# Nanobody design against a Halostella universal stress protein

The site on this universal stress protein from Halostella posed a problem of mixed chemistry. A helix and its neighbouring loops offered a small nonpolar patch among many acidic side chains, so a binder had to cover the patch without leaving those carboxylates short of water or polar partners.

Target sequence: MLYLVGTDSVHTSADICDYLESRLDGDDVVGIAVVESGGGTAERDRREALNVLRVRLSAVATVGTAVRNGTVAEELREAIAERDADELVVCSRRGGPGANLGPGGSVGDLIADPPLPVTVVPRSP

Starting nanobody (VHH): EVQLVESGGGLVQAGESLRLSCAASGSIANFNMLGWYRQPPGKQREGVAAIFSNGYIWYAESVKGRFAISKANAKNTVYLQMNSLRPEDTAVYYCKVYLNGVKYWGQGTQVTVSS

Modelled complex:
Amino acid sequence: MLYLVGTDSVHTSADICDYLESRLDGDDVVGIAVVESGGGTAERDRREALNVLRVRLSAVATVGTAVRNGTVAEELREAIAERDADELVVCSRRGGPGANLGPGGSVGDLIADPPLPVTVVPRSP
Amino acid sequence: EVQLVESGGGLVQAGESLRLSCAASGSIANFNMLGWYRQPPGKQREGVAAIFSNGYIWYAESVKGRFAISKANAKNTVYLQMNSLRPEDTAVYYCKVYLNGVKYWGQGTQVTVSS
């Protein structure tokens, strides 16, 4: 199967890896981190988040990563369609459900009417 | 269960047009996602065009401005209009429907574009 992983931080990536490590067996993983605004610091933080996926999951999966620029929900929709992903994996906000991180086209809308199976991993305190 | 049957493929010369159809055996009005995918010879299947439930339409960069995806709910049919065809568009084209939590694929239709 091809899993599409949406992440924005090292912490989020670690929680997703804790979930996925025992569930993958030779699957394909594509990690996507989206920069909506901000300079080189934001891009560097996204690359660090994606590196956690590469380091932790490469023993059990083929891992690719990409940084995208734009609106999180729209970039995820495009990646889903482009790659023919089988499942989307994202992390909830701390203390509750919902990964609505941006205006219009939010991840919440994507989860509410998903174009594929979606797994929402609880975020650690 | 929904069955999908593609038609409209064939052999054409570069620059010509084809219209692919994907007939569904049941209603697709409440789709989550509709799409066309293609598998070129010796390559992995790749996305061509998609319609999402919120009305957003996506096209692969290689086909933008040449291909148009549409649907006719009354006919339970998804279409792909392919204009200005090029040899690199040669592939088996598949219809995909994600509906009620289930992914459906057609068996594919061959499109061959000669130079």

All structures and binding outcomes here were computed, and none was measured. Numbering is sequential along each chain, not by an antibody scheme.

In the starting design, binder M33, F52, Y56 and W58 covered the target helix around A81 and the nearby P115, while binder Y98 lay along the P115 loop. Binder N32 and S53 hydrogen-bonded to target D113. Binder R45 and K96 formed salt bridges with target D84, as binder K103 did with target D86.

1. Introducing F52L+N54K+Y98F was predicted to lower binding. Binder F98 kept the tyrosine's contacts with target P115, L116 and P117, and K54 only grazed the target. Binder L52 lost the phenylalanine's contact with target A81, and binder Y56 stopped packing against target E78. Thinner coverage of the helix may have been the cost.

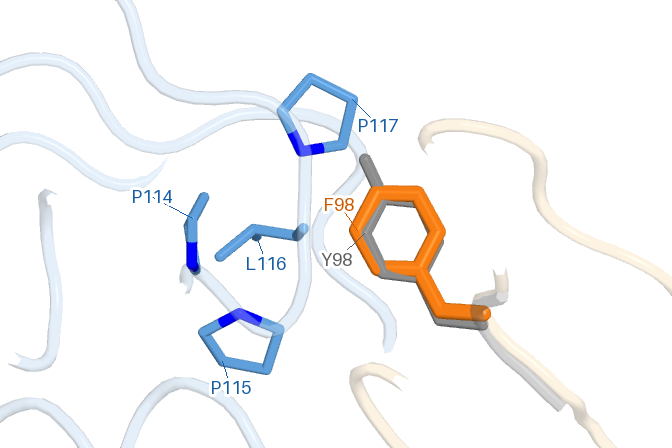
Y98F beside target P114, P115, L116 and P117, with the old side chain gray, the new one orange and target residues blue. Here and below, any dashes link polar atoms that lie close in one sampled model; the description keeps to bonds found in a majority of the models.

2. Once F52Y+W58A was introduced, the modelled interaction weakened sharply. The original rings had covered target R77, E78, A81, E82 and P115, whereas this candidate could not be placed reliably. The added hydroxyl, the missing indole or both could have been responsible.

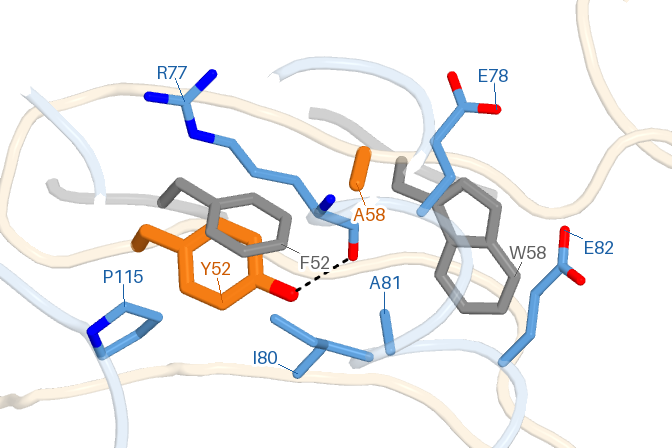
F52Y+W58A with target R77, E78, I80, A81, E82 and P115.

3. With A50N, the binder was predicted to grip the target worse. In CDR2, alanine had only brushed target A81. Asparagine rested against it, but binder M33 lost its packing there and binder Y37 lost its hydrogen bond to that residue's backbone. The larger side chain probably crowded its neighbours.

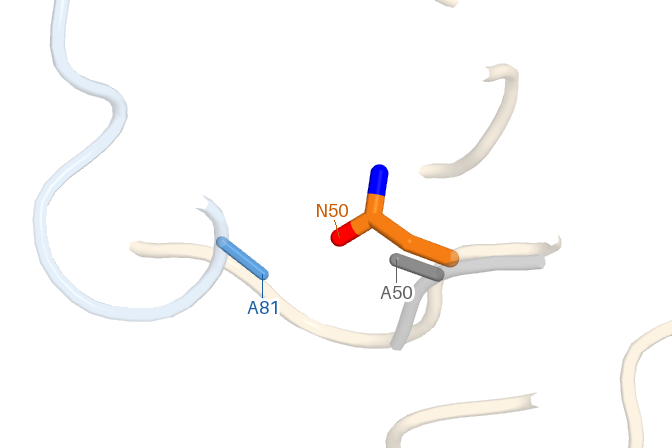
A50N next to target A81.

4. Here N32W+F52W+S53R was examined. Predicted binding was greatly diminished, and no dependable pose emerged. Binder N32 and S53 had hydrogen-bonded to target D113, and binder F52 had spanned helix and loop. Every replacement added bulk, perhaps more than the site could hold.

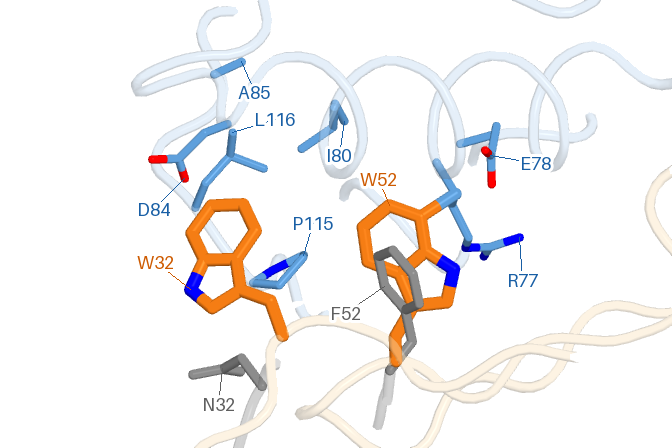
N32W+F52W among target R77, E78, I80, D84 and P115.

5. Introducing N32Q+N54Q+W58P lowered predicted binding steeply and left the binder's placement uncertain. Proline removed the ring that had lain on target E78, A81 and E82 and may have distorted the binder's strand, although the glutamines could also have contributed.

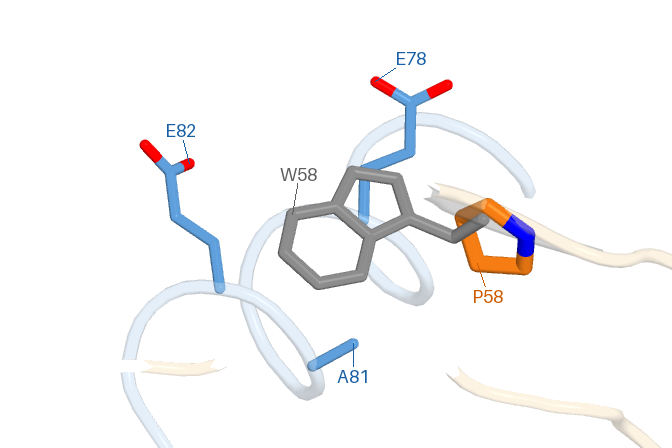
W58P laid onto the earlier design's pose, with target E78, A81 and E82.

6. Once M33Q+Y98R was introduced, the computed interaction strengthened, and this candidate became the working design. In CDR3, R98 kept the tyrosine's contact with target L116 and hydrogen-bonded to the backbone of target P115. In CDR1, Q33 only skimmed the patch that methionine had covered, and N32 exchanged its bond to target D113 for packing on P115. Binder R45 lost its salt bridge. Added positive charge may have suited the acidic surface, but neither replacement was tested alone.

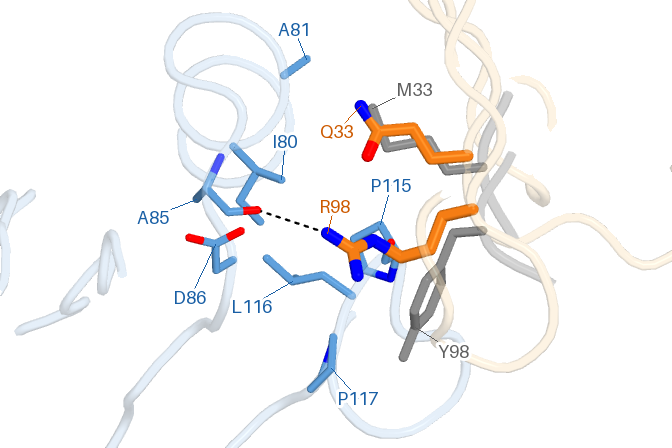
M33Q+Y98R with target I80, A81, D86, P115 and L116.

7. With Q33I+W58Y+K96H, the binder gripped the target better in the model, and all three replacements were carried forward. Binder I33 restored nonpolar packing on target P115, and Y58 kept the tryptophan's helix contacts. Binder H96 made a hydrogen bond to target D84 in place of the lysine's salt bridge. Binder R98 left the proline loop to pair with that aspartate, binder K103 bonded to its backbone, and binder G47 gained a main-chain hydrogen bond with target E82. The benefit may have come from this wider rearrangement.

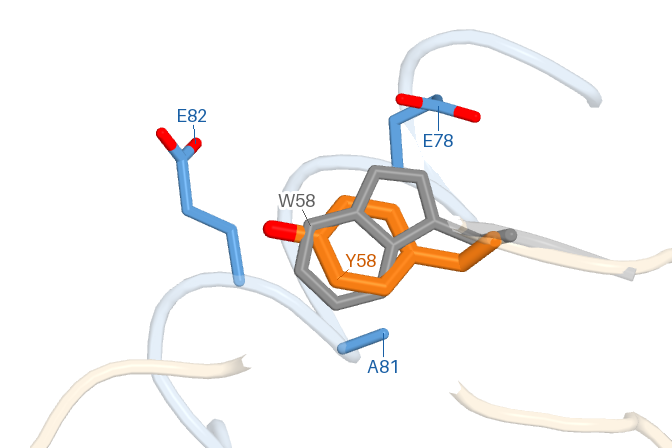
W58Y against target E78, A81 and E82.

8. Here S53N was examined. Predicted binding was enhanced, and the replacement joined the working design. Serine had hydrogen-bonded to target D113. Asparagine kept that interaction, bonded to the same residue's backbone and packed against target P115. The longer amide apparently had the reach to tie CDR2 to this loop.

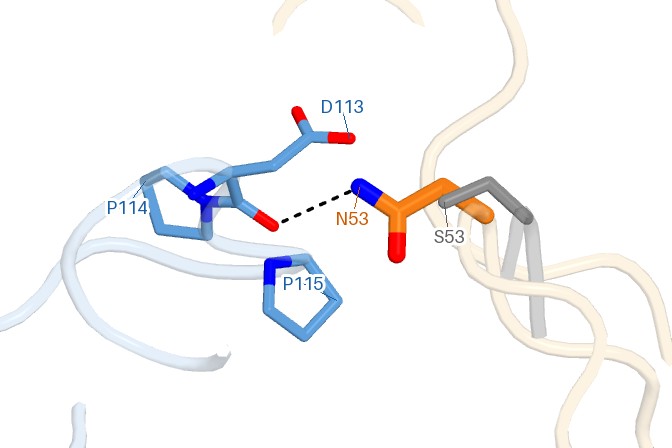
S53N beside target D113, P114 and P115.

9. Introducing F52Y was predicted to lower binding severely, with no reliable pose. Binder F52 had nestled among target R77, I80, A81 and P115. Since the only addition was a hydroxyl, the likely explanation was a lack of room or of a polar partner at the ring's tip.

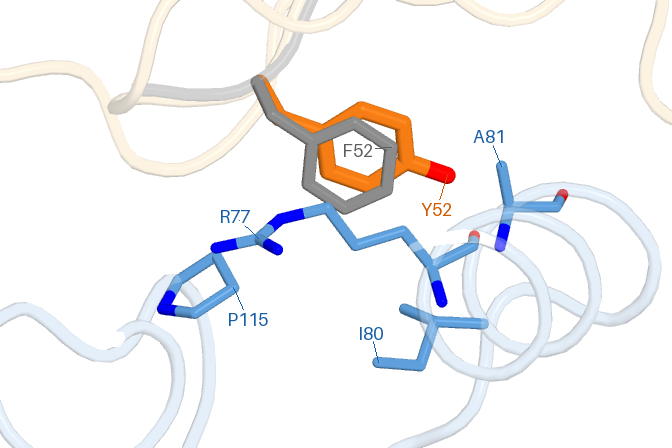
F52Y laid onto the earlier design's pose, with target R77, I80, A81 and P115.

10. Once I33L+F52L was introduced, the modelled interaction weakened. Binder L33 lost the isoleucine's packing on target P115, and binder L52 held target R77 and P115 but gave up I80 and A81. New contacts from binder N53 to the target P114 backbone and from binder N54 to target R77 did not compensate. Both replacements were nonpolar, suggesting that shape mattered too.

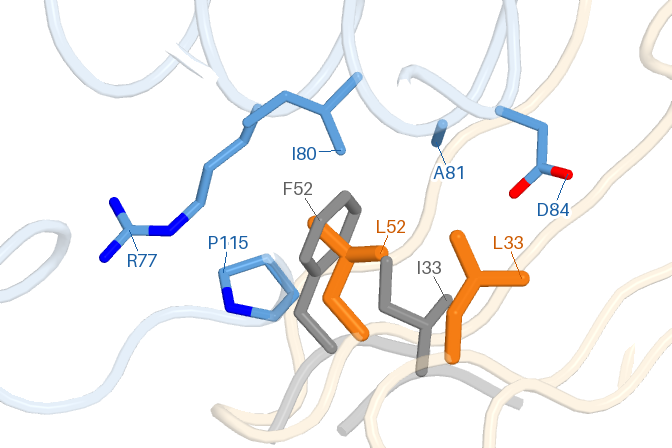
I33L+F52L with target R77, I80, A81, D84 and P115.

11. With Y56A+Y58L, the predicted grip was far worse. Binder Y56 had lain across target E74, R77 and E78 and hydrogen-bonded to the last, while alanine hardly reached the helix. Binder L58 met target R77 and E78 but left A81 and E82, and binder Y37 came off target D84. Broad rings seemed to cover this helix better.

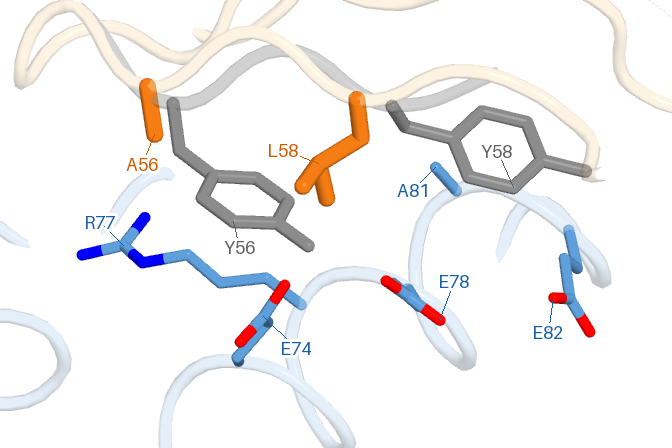
Y56A+Y58L along target E74, R77, E78, A81 and E82.

12. Here N53T was examined. Computed binding was diminished. Threonine made only glancing contact with target D113, without the asparagine's hydrogen bonds or its packing on target P115. Though polar, the branched side chain was probably too short to stand in for the amide.

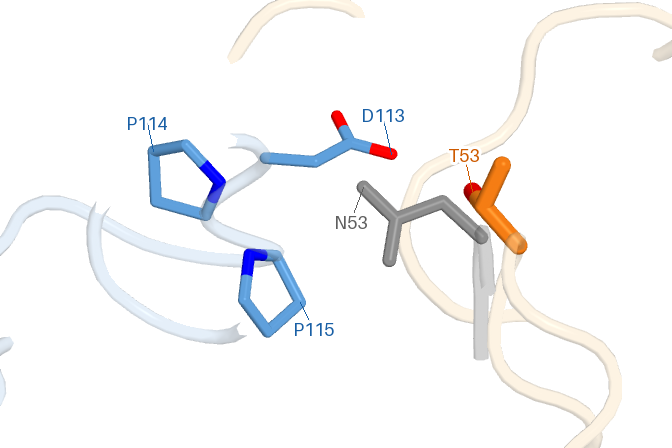
N53T beside target D113, P114 and P115.

13. Introducing N54L lowered predicted binding. Binder N54 had sat at the edge of the interface, scarcely meeting target R77. Leucine packed against target D109, but binder N53 lost its contact with target P115. A nonpolar group beside a carboxylate was plausibly a poor exchange.

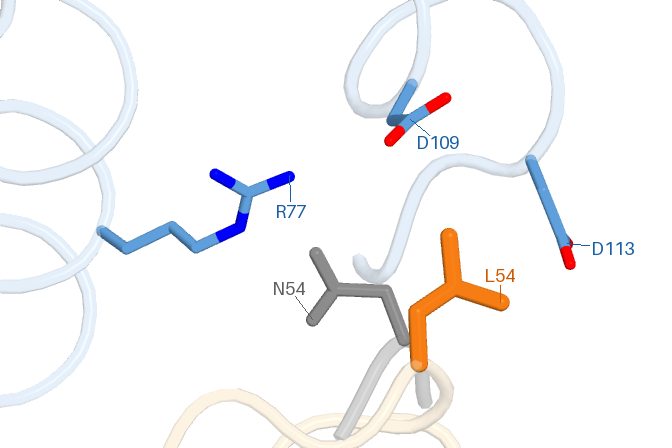
N54L with target R77, D109 and D113.

14. Once N53R+K103Q was introduced, the computed interaction weakened greatly, and no trustworthy pose remained. Glutamine removed the charge with which binder K103 had paired with target D84 and D86, while arginine was perhaps too long for the space by target D113. Their effects could not be separated.

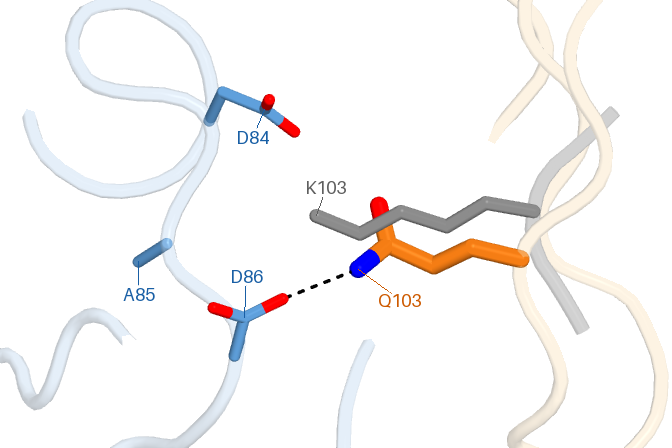
K103Q near target D84, A85 and D86.

15. With N54M, the binder was expected to grip the target worse. Methionine settled against target R77, which asparagine had only brushed, but binder N53 lost its bond to the target D113 backbone and its packing on P115. As with leucine, a new contact here seemed to come at the neighbour's expense.

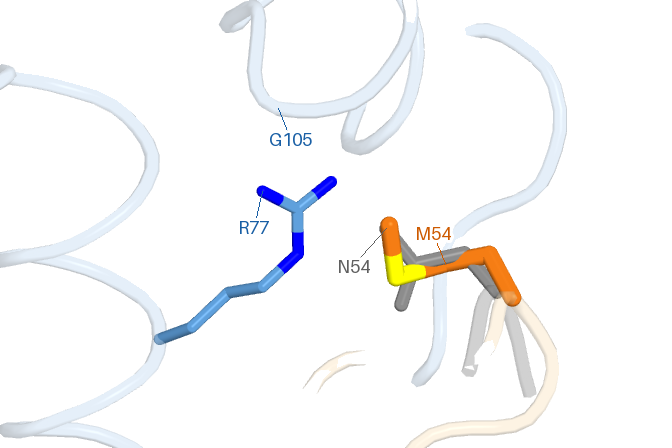
N54M with target R77 and G105.

16. Here F52I+Y56L+R98N was examined. Modelled binding was much diminished, and the candidate had no credible placement. It lacked the rings that had covered the target helix around R77, as well as the arginine that had engaged target D84 and the A85 backbone. Any of these losses could have mattered.

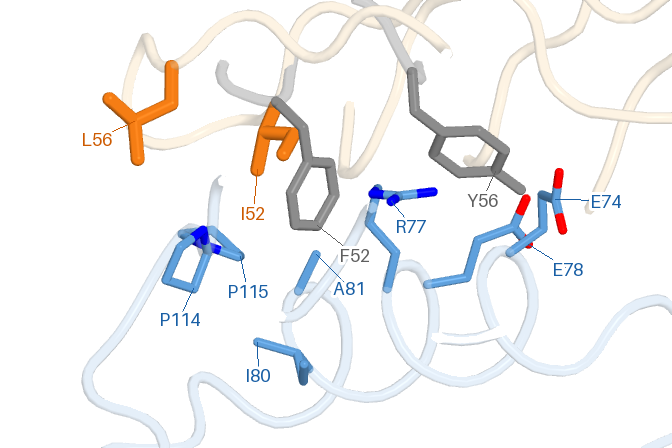
F52I+Y56L among target E74, R77, E78, I80, A81 and P115.

17. Introducing I33N+F52Y+Y58R was predicted to lower binding drastically, leaving the pose unresolved. The original residues had packed against the target helix and P115. The hydroxyl at binder position 52 may have been enough, as in candidate 9, so little could be inferred about the other replacements.

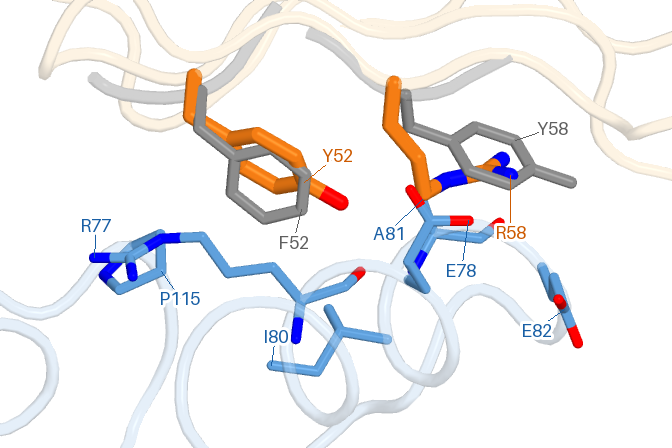
F52Y+Y58R laid onto the earlier design's pose, with target R77, E78, I80, A81, E82 and P115.

18. Once N53G was introduced, the predicted interaction weakened sharply. Glycine kept no stable contact, forfeiting the hydrogen bonds to target D113 and the packing on target P115. Its flexibility may also have loosened CDR2.

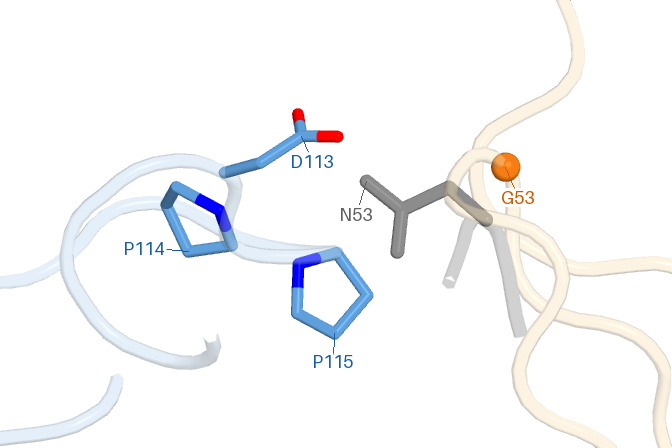
N53G beside target D113, P114 and P115.

The best design overall was candidate 8, which carried M33I+S53N+W58Y+K96H+Y98R relative to the start. Its predicted binding was far better than that of the starting design, and its interface was modelled with confidence.

Final sequence: EVQLVESGGGLVQAGESLRLSCAASGSIANFNILGWYRQPPGKQREGVAAIFNNGYIYYAESVKGRFAISKANAKNTVYLQMNSLRPEDTAVYYCHVRLNGVKYWGQGTQVTVSS

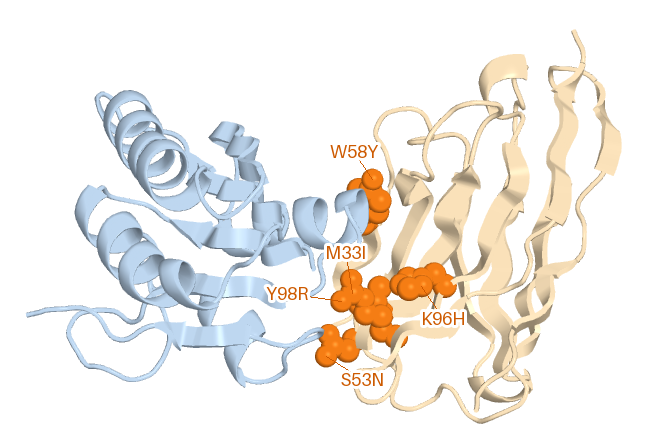
The whole final complex, with the target pale blue, the binder pale orange and side chains that differ from the start as orange spheres.

The predictions favored a nonpolar centre with polar partners around it. At the centre, binder F52 fitted among target R77, I80, A81 and P115, with binder N32 and I33 also against the proline. Aromatic rings at binder positions 56 and 58 covered the helix. Asparagine at binder position 53, the only gain traced to a single replacement, engaged target D113 and P115. In CDR3, the hydrogen-bonding H96 and positively charged R98 and K103 met the acidic target loop containing D84 and D86.

The predictions argued against tyrosine at binder position 52, threonine or glycine at 53, asparagine in place of the small alanine at 50, and long nonpolar side chains at 54. Other departures from binder F52, and loss of the rings at 56 and 58 or the charges at 98 and 103, also looked best avoided, though these were seen only in combination with other replacements.